# Fitting a helical minibinder to a DUF7674 protein

The binding site on this DUF7674 domain-containing protein from the Chryseobacterium group mixes tyrosines, methionine and valine with asparagines and charged side chains. A binder must cover the greasy surfaces while offering partners to any polar groups it removes from water. All structures and binding outcomes here are computed, not measured.

Target sequence: MNYKEAVSEIIKVIPQSKKDFSETYISNNPYMVINTFLRYIKKSIQENNNEVIQQYFQKMNDLYEKGDAALKNAVENVFIYSLDSLTFSCKAVRRQEIFSMLSLSLNKKYLHQVYKSGL

Starting minibinder, 71 residues: SKTIEEKVEDIQELFNIAREQLAERDDENAEKLLRALQEVIAELEDEGIDDEELEEIKERVEELLEEIENN

Predicted starting complex, target first:
């Protein structure tokens, strides 16, 4: 799955994002694609809508699993690296609930990035 | 459609992530993101966007990439 196919997958779960992806500077760059998706995830966490958060995390997990090298790298560099910031205002139980929605593969990438600065 | 200000904010968000990666000494990932930002900025310039804040970010991206290559 390349990042142009990822745009189609994101629009399936977030139809209102179609107008964002009509901008070529967004849809032609995997980091901009993932950052745009992240903005919707951030909004769903702020609105405390667990069903929507789970749906978006499942899509992000699928993009990572099926993504090519460029798409996987964008998920790691933009989404995974932003997880602490994304959940900063959450209480510990809430943050743990959100992190439990990550696939094993993405959870391993998050832990690797966290321990990288301590190793 | 997005305004110029909204487009520049998108660039600033990615730039802030790259700055955090450098603060964590994750130079490899920061370099990849900074080079992707150069491509996005060039695309916006080709669309005719002439914005002072965008130019400042472009210059900062170039400086950070040079610092990475010199280390």
């Amino acid at each position: 799955m390349n990042y142009k196919e990822a745009v189609s997958e994101i629009i399936k779960v977030i139809p209102q994002s179609k107008k964002d992806f009509s901008e070529t500077y967004i849809s032609n760059n995997p980091y901009m694609v993932i950052n745009t998706f992240l903005r919707y995830i951030k909004k769903s966490i702020q609105e405390n809508n667990n069903e929507v958060i789970q749906q978006y995390f499942q899509k992000m997990n699928d993009l990572y699993e099926k993504g090519d090298a460029a798409l996987k790298n964008a998920v790691e560099n933009v989404f995974i690296y932003s997880l602490d910031s994304l959940t900063f205002s959450c209480k510990a139980v809430r943050r743990q609930e959100i992190f439990s929605m990550l696939s094993l593969s993405l959870n391993k990438k998050y832990l690797h990035q966290v321990y990288k600065s301590g190793l | 459609s997005k305004t110029i200000e909204e487009k520049v904010e998108d660039i600033q968000e990615l730039f802030n992530i790259a700055r955090e990666q450098l603060a964590e000494r994750d130079d490899e990932n920061a370099e990849k993101l900074l080079r992707a930002l150069q491509e996005v900025i060039a695309e916006l310039e080709d669309e005719g966007i002439d914005d002072e804040e965008l130019e400042e970010i472009k210059e900062r991206v170039e400086e950070l990439l040079e610092e990475i290559e010199n280390n």

Each round mutates the incumbent, the best design so far. Residues belong to the binder unless identified as the target's.

## 1. K7→F + L14→I

Predicted affinity falls sharply with K7→F + L14→I, both in helix 1. F7 still lies against target Y25 but cannot keep lysine's salt bridge to target E23. I14, branched closer to the backbone than leucine, retains target N35 and V78 but loses target Y31 and M32. Either loss could be responsible, and the starting design stays.

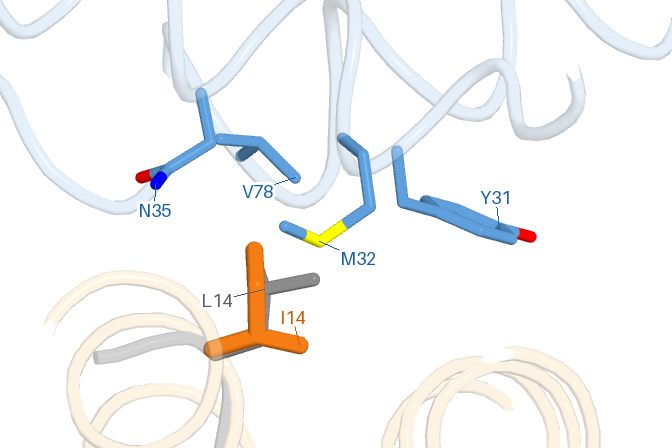
L14→I beside target Y31, M32, N35 and V78, with the old side chain gray, the new one orange and the target blue. Only one of the repeated predictions is pictured each time, with dashes for its possible hydrogen bonds; only those that persist from model to model count as bonds in the text.

## 2. I11→V

I11→V, in helix 1, is expected to enhance affinity and enters the incumbent. Isoleucine has no persistent target contact, and the smaller valine only grazes target M32, so the contacts do not explain the gain.

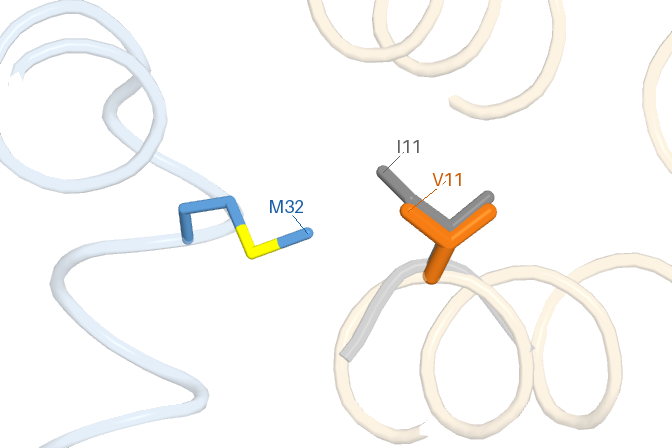
I11→V beside target M32.

## 3. Q21→F + K32→N

Q21→F + K32→N leaves predicted affinity about level and is not kept. In helix 1, F21 gives up glutamine's hydrogen bonding to target N77 but rests against that residue and target Y81, perhaps an even trade. Position 32, in helix 2, remains marginal to the interface.

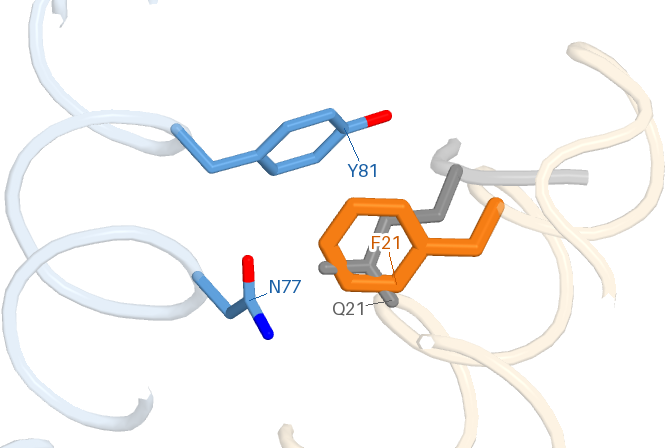
Q21→F with target N77 and Y81.

## 4. L33→Y

L33→Y, in helix 2, is predicted to destabilize the complex severely and is dropped. Both side chains meet target Y31, but with tyrosine the binder shifts, and D10 loses its packing against target Y25 and M32. The larger, more polar ring probably does not fit the space leucine fills.

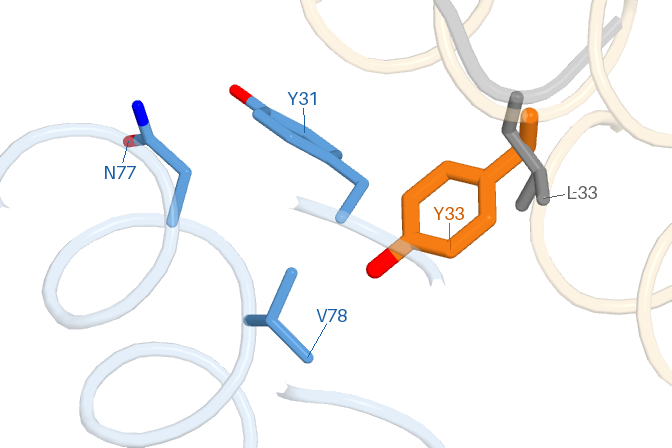
L33→Y near target Y31, N77 and V78, with the old binder superimposed on the new pose.

## 5. A36→I

A36→I, in helix 2, makes little difference to predicted binding, so alanine stays. Isoleucine keeps contact with target Y31, while the backbone hydrogen bond to target N29 disappears. That bond seems dispensable, or its loss is offset.

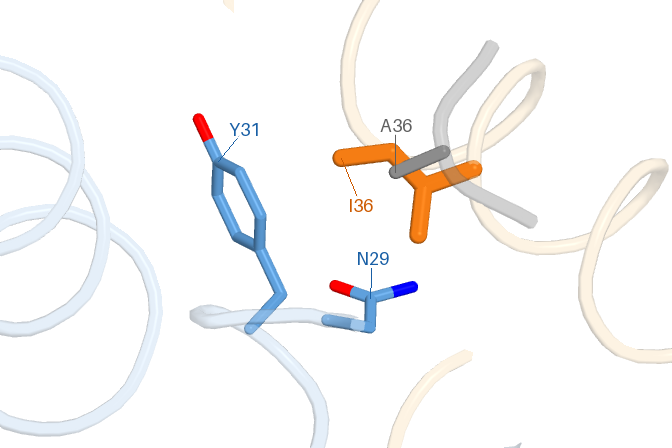
A36→I with target N29 and Y31.

## 6. L14→F + L33→V

The L14→F + L33→V variant is predicted to bind much worse and is discarded. F14 holds target Y31 and M32 but loses target N35 and V78, while V33 still meets target Y31. Nearby E13 and I17 also lose contacts, suggesting that helix 1 sits less well, though either mutation could cause that.

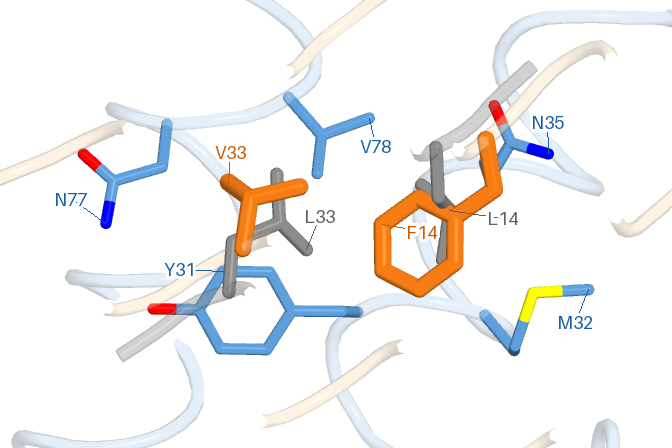
L14→F + L33→V among target Y31, M32, N35, N77 and V78.

## 7. K2→E + L14→Y

K2→E + L14→Y is expected to reduce affinity greatly, leaving the incumbent in place. In the N-terminal loop, charge reversal replaces a salt bridge to target D20 with likely repulsion from target D20 and E23. Y14, like phenylalanine, loses target N35 and V78, hinting that a rigid ring cannot follow this surface as leucine does.

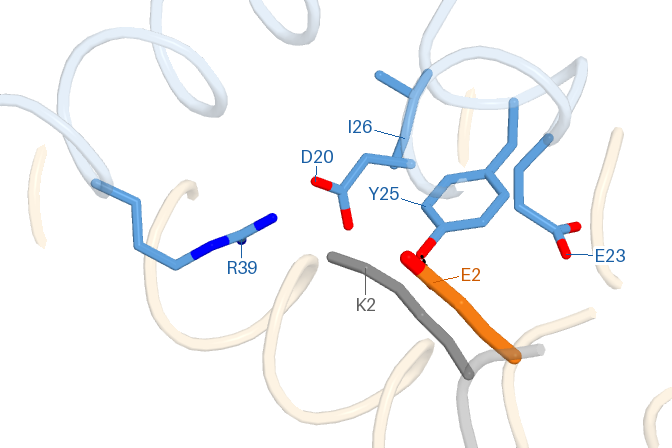
K2→E near target D20, E23, Y25, I26 and R39.

## 8. E24→L

Predicted affinity holds roughly steady with E24→L, which is not adopted. At this end of helix 1, glutamate and leucine both lean on target S117, and added hydrophobicity brings no apparent benefit.

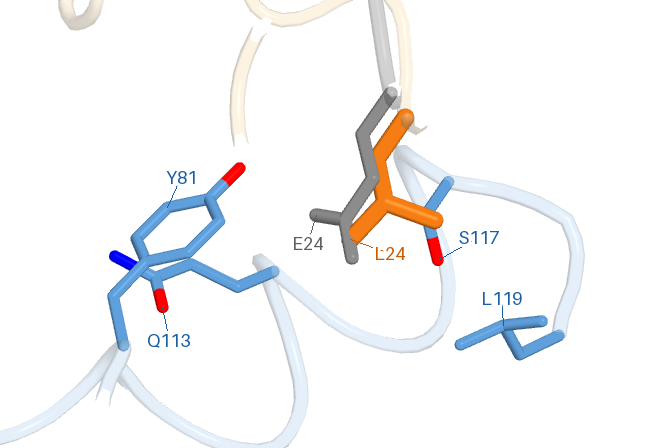
E24→L with target Y81, Q113, S117 and L119.

## 9. K2→F + V40→M

K2→F + V40→M is predicted to weaken binding and is set aside. F2 spreads over target D20, E23, Y25 and I26 but forfeits lysine's salt bridge. In helix 2, the longer M40 keeps target Y25 and M32 while losing target N29. The cost cannot be assigned to either alone.

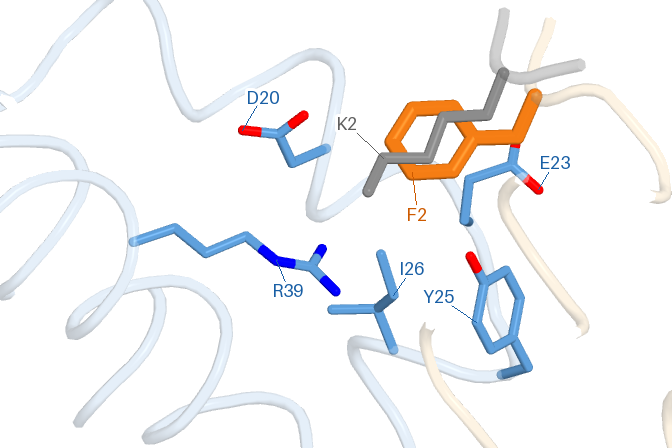
K2→F near target D20, E23, Y25, I26 and R39.

## 10. E24→V + V40→Q

With E24→V + V40→Q, predicted affinity falls steeply, and neither is kept. V24 adds contact with target Y81. Q40 retains valine's partners and even forms a hydrogen bond to the backbone of target Y25. Burying a polar amide beside target Y25 and M32 may cost more than that bond repays, although V24 could also contribute.

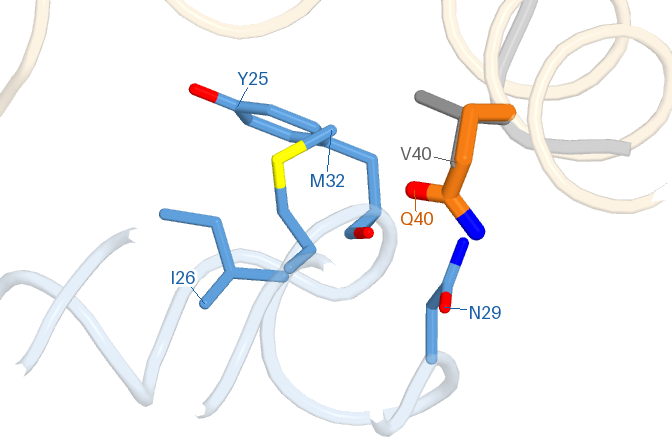
V40→Q with target Y25, I26, N29 and M32.

## 11. K7→V + L14→W

K7→V + L14→W is predicted to weaken binding drastically, so the incumbent stands. No reliable bound arrangement emerges, leaving the new contacts unknown. Valine cannot form lysine's salt bridge to target E23, and tryptophan is plausibly too bulky for leucine's place.

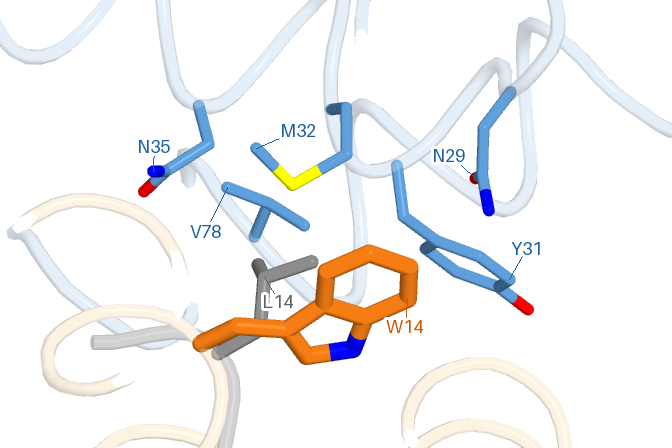
L14→W with target N29, Y31, M32, N35 and V78.

## 12. E20→R + A36→S

Predicted affinity rises with E20→R + A36→S, and both are carried forward. S36 stays against target Y31, and its small hydroxyl side chain can supply the hydrogen bond to target N29, which previously involved the backbone. R20, in helix 1, only brushes target Y81 and S82. Neither mutation can claim the gain alone.

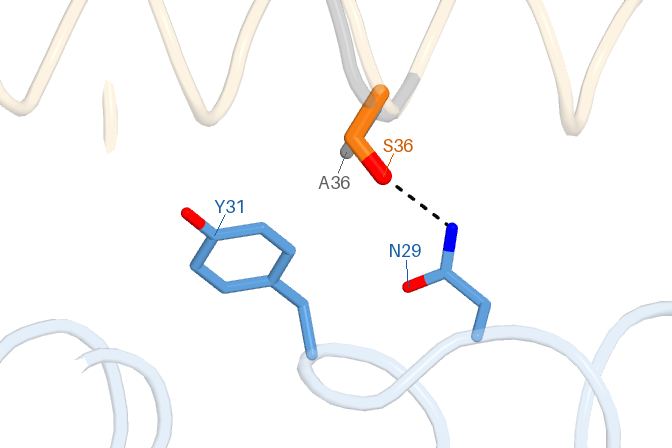
A36→S with target N29 and Y31.

## 13. D10→E + L44→R

D10→E + L44→R is predicted to destabilize the complex greatly and is rejected. The binder adopts a different pose. In helix 1, E10 keeps a hydrogen bond to target Y25 but loses aspartate's packing and its salt bridge to target R39, despite having the same charge. In helix 2, R44 abandons leucine's contact with target Y25. Both mutations may disturb the fit around that ring.

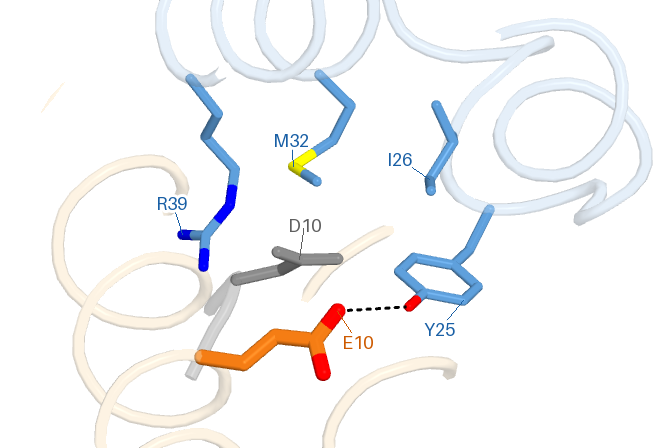
D10→E near target Y25, I26, M32 and R39.

## 14. E13→Y + E24→D

E13→Y + E24→D is predicted to strengthen binding and becomes the incumbent. Y13 exchanges polar links to target N35 and R39 for packing against target L38 and a hydrogen bond to target S82, a setting that suits a ring bearing a hydroxyl. The shorter D24 makes hydrogen bonds to target Y81 and S117 instead of target Q113. I17 and R20 also settle against target Y81. Either mutation, or both, may drive the gain.

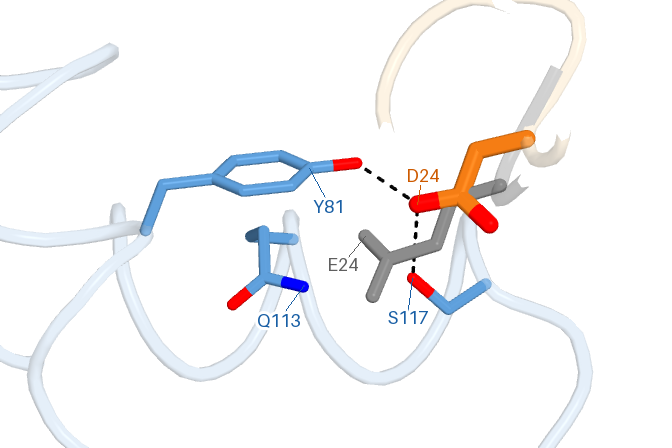
E24→D with target Y81, Q113 and S117.

## 15. N29→Q + L33→A

A large fall in predicted affinity follows N29→Q + L33→A, so both helix 2 mutations are dropped. The binder's longer Q29 still touches target N77 but loses the hydrogen bond to target N73. A33 remains against target Y31, though a methyl group probably covers it less well than leucine.

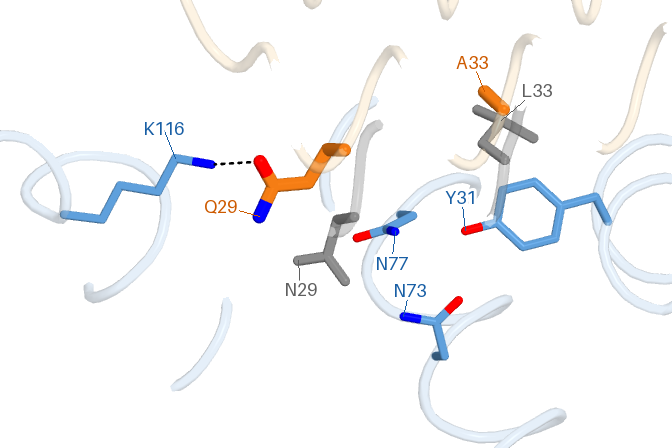
N29→Q + L33→A with target Y31, N73, N77 and K116.

## 16. S36→A + E43→I

The S36→A + E43→I variant is predicted to bind about as well as the incumbent, which stays. A36 restores the backbone hydrogen bond to target N29. I43, in helix 2, keeps target T24 and Y25 and adds target N28. Either serine contributes little or isoleucine compensates for its removal.

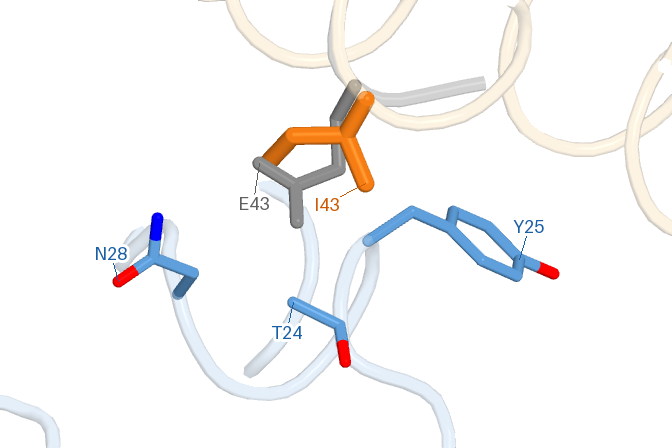
E43→I with target T24, Y25 and N28.

## 17. I17→A + S36→D

I17→A + S36→D is expected to reduce affinity substantially and is not retained. In helix 1, alanine loses isoleucine's hydrophobic packing against target V78 and Y81, merely skimming target N77. D36 loses the hydrogen bond to target N29 and puts a charge beside target Y31. Both changes are plausible liabilities.

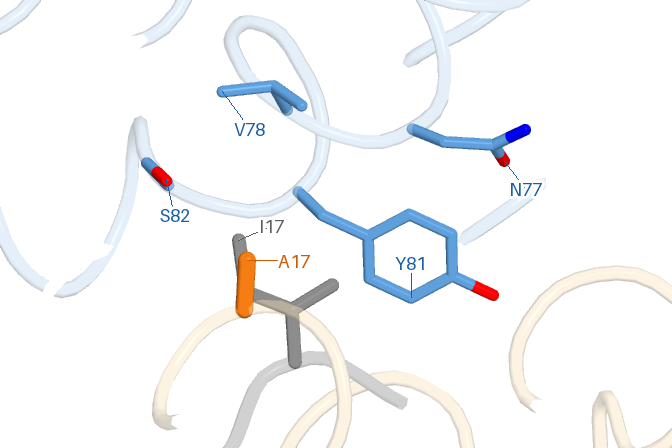
I17→A near target N77, V78, Y81 and S82.

## What this target wants

The best design carries I11→V + E13→Y + E20→R + E24→D + A36→S and is predicted to bind far better than the start.

Final sequence: SKTIEEKVEDVQYLFNIARRQLADRDDENAEKLLRSLQEVIAELEDEGIDDEELEEIKERVEELLEEIENN

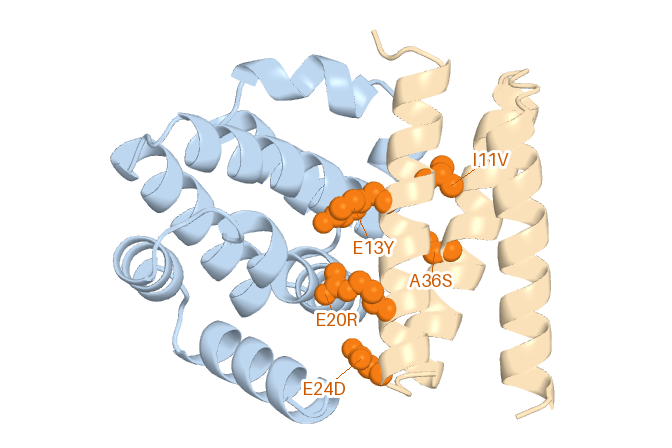
The final complex, with the target pale blue, the binder pale orange and side chains that differ from the start as orange spheres.

The predictions favor an aliphatic center: L14, I17, L33 and V40 against target Y25, Y31, M32, V78 and Y81. Every variant altering these positions has lower predicted affinity, although only L33→Y isolates a single mutation.

Around that center, the favored design pairs K7, D10 and D26 with opposite charges on target E23, R39 and K116, respectively. Y13 combines ring packing with a hydrogen bond, while the binder's short, polar D24, N29 and S36 find hydrogen-bond partners. V11 helps for reasons the contacts leave unclear. Positions 21, 24, 32, 36 and 43 tolerate some substitutions.

The predictions argue against tyrosine at 33 and, less certainly because the mutations come paired, against aromatics at 14, alanine at 17, longer or polar side chains at 40, and removing the lysines at 2 and 7. Even conservative replacements at 10, 14 and 29 deserve caution, since length and branching appear to matter alongside chemical class.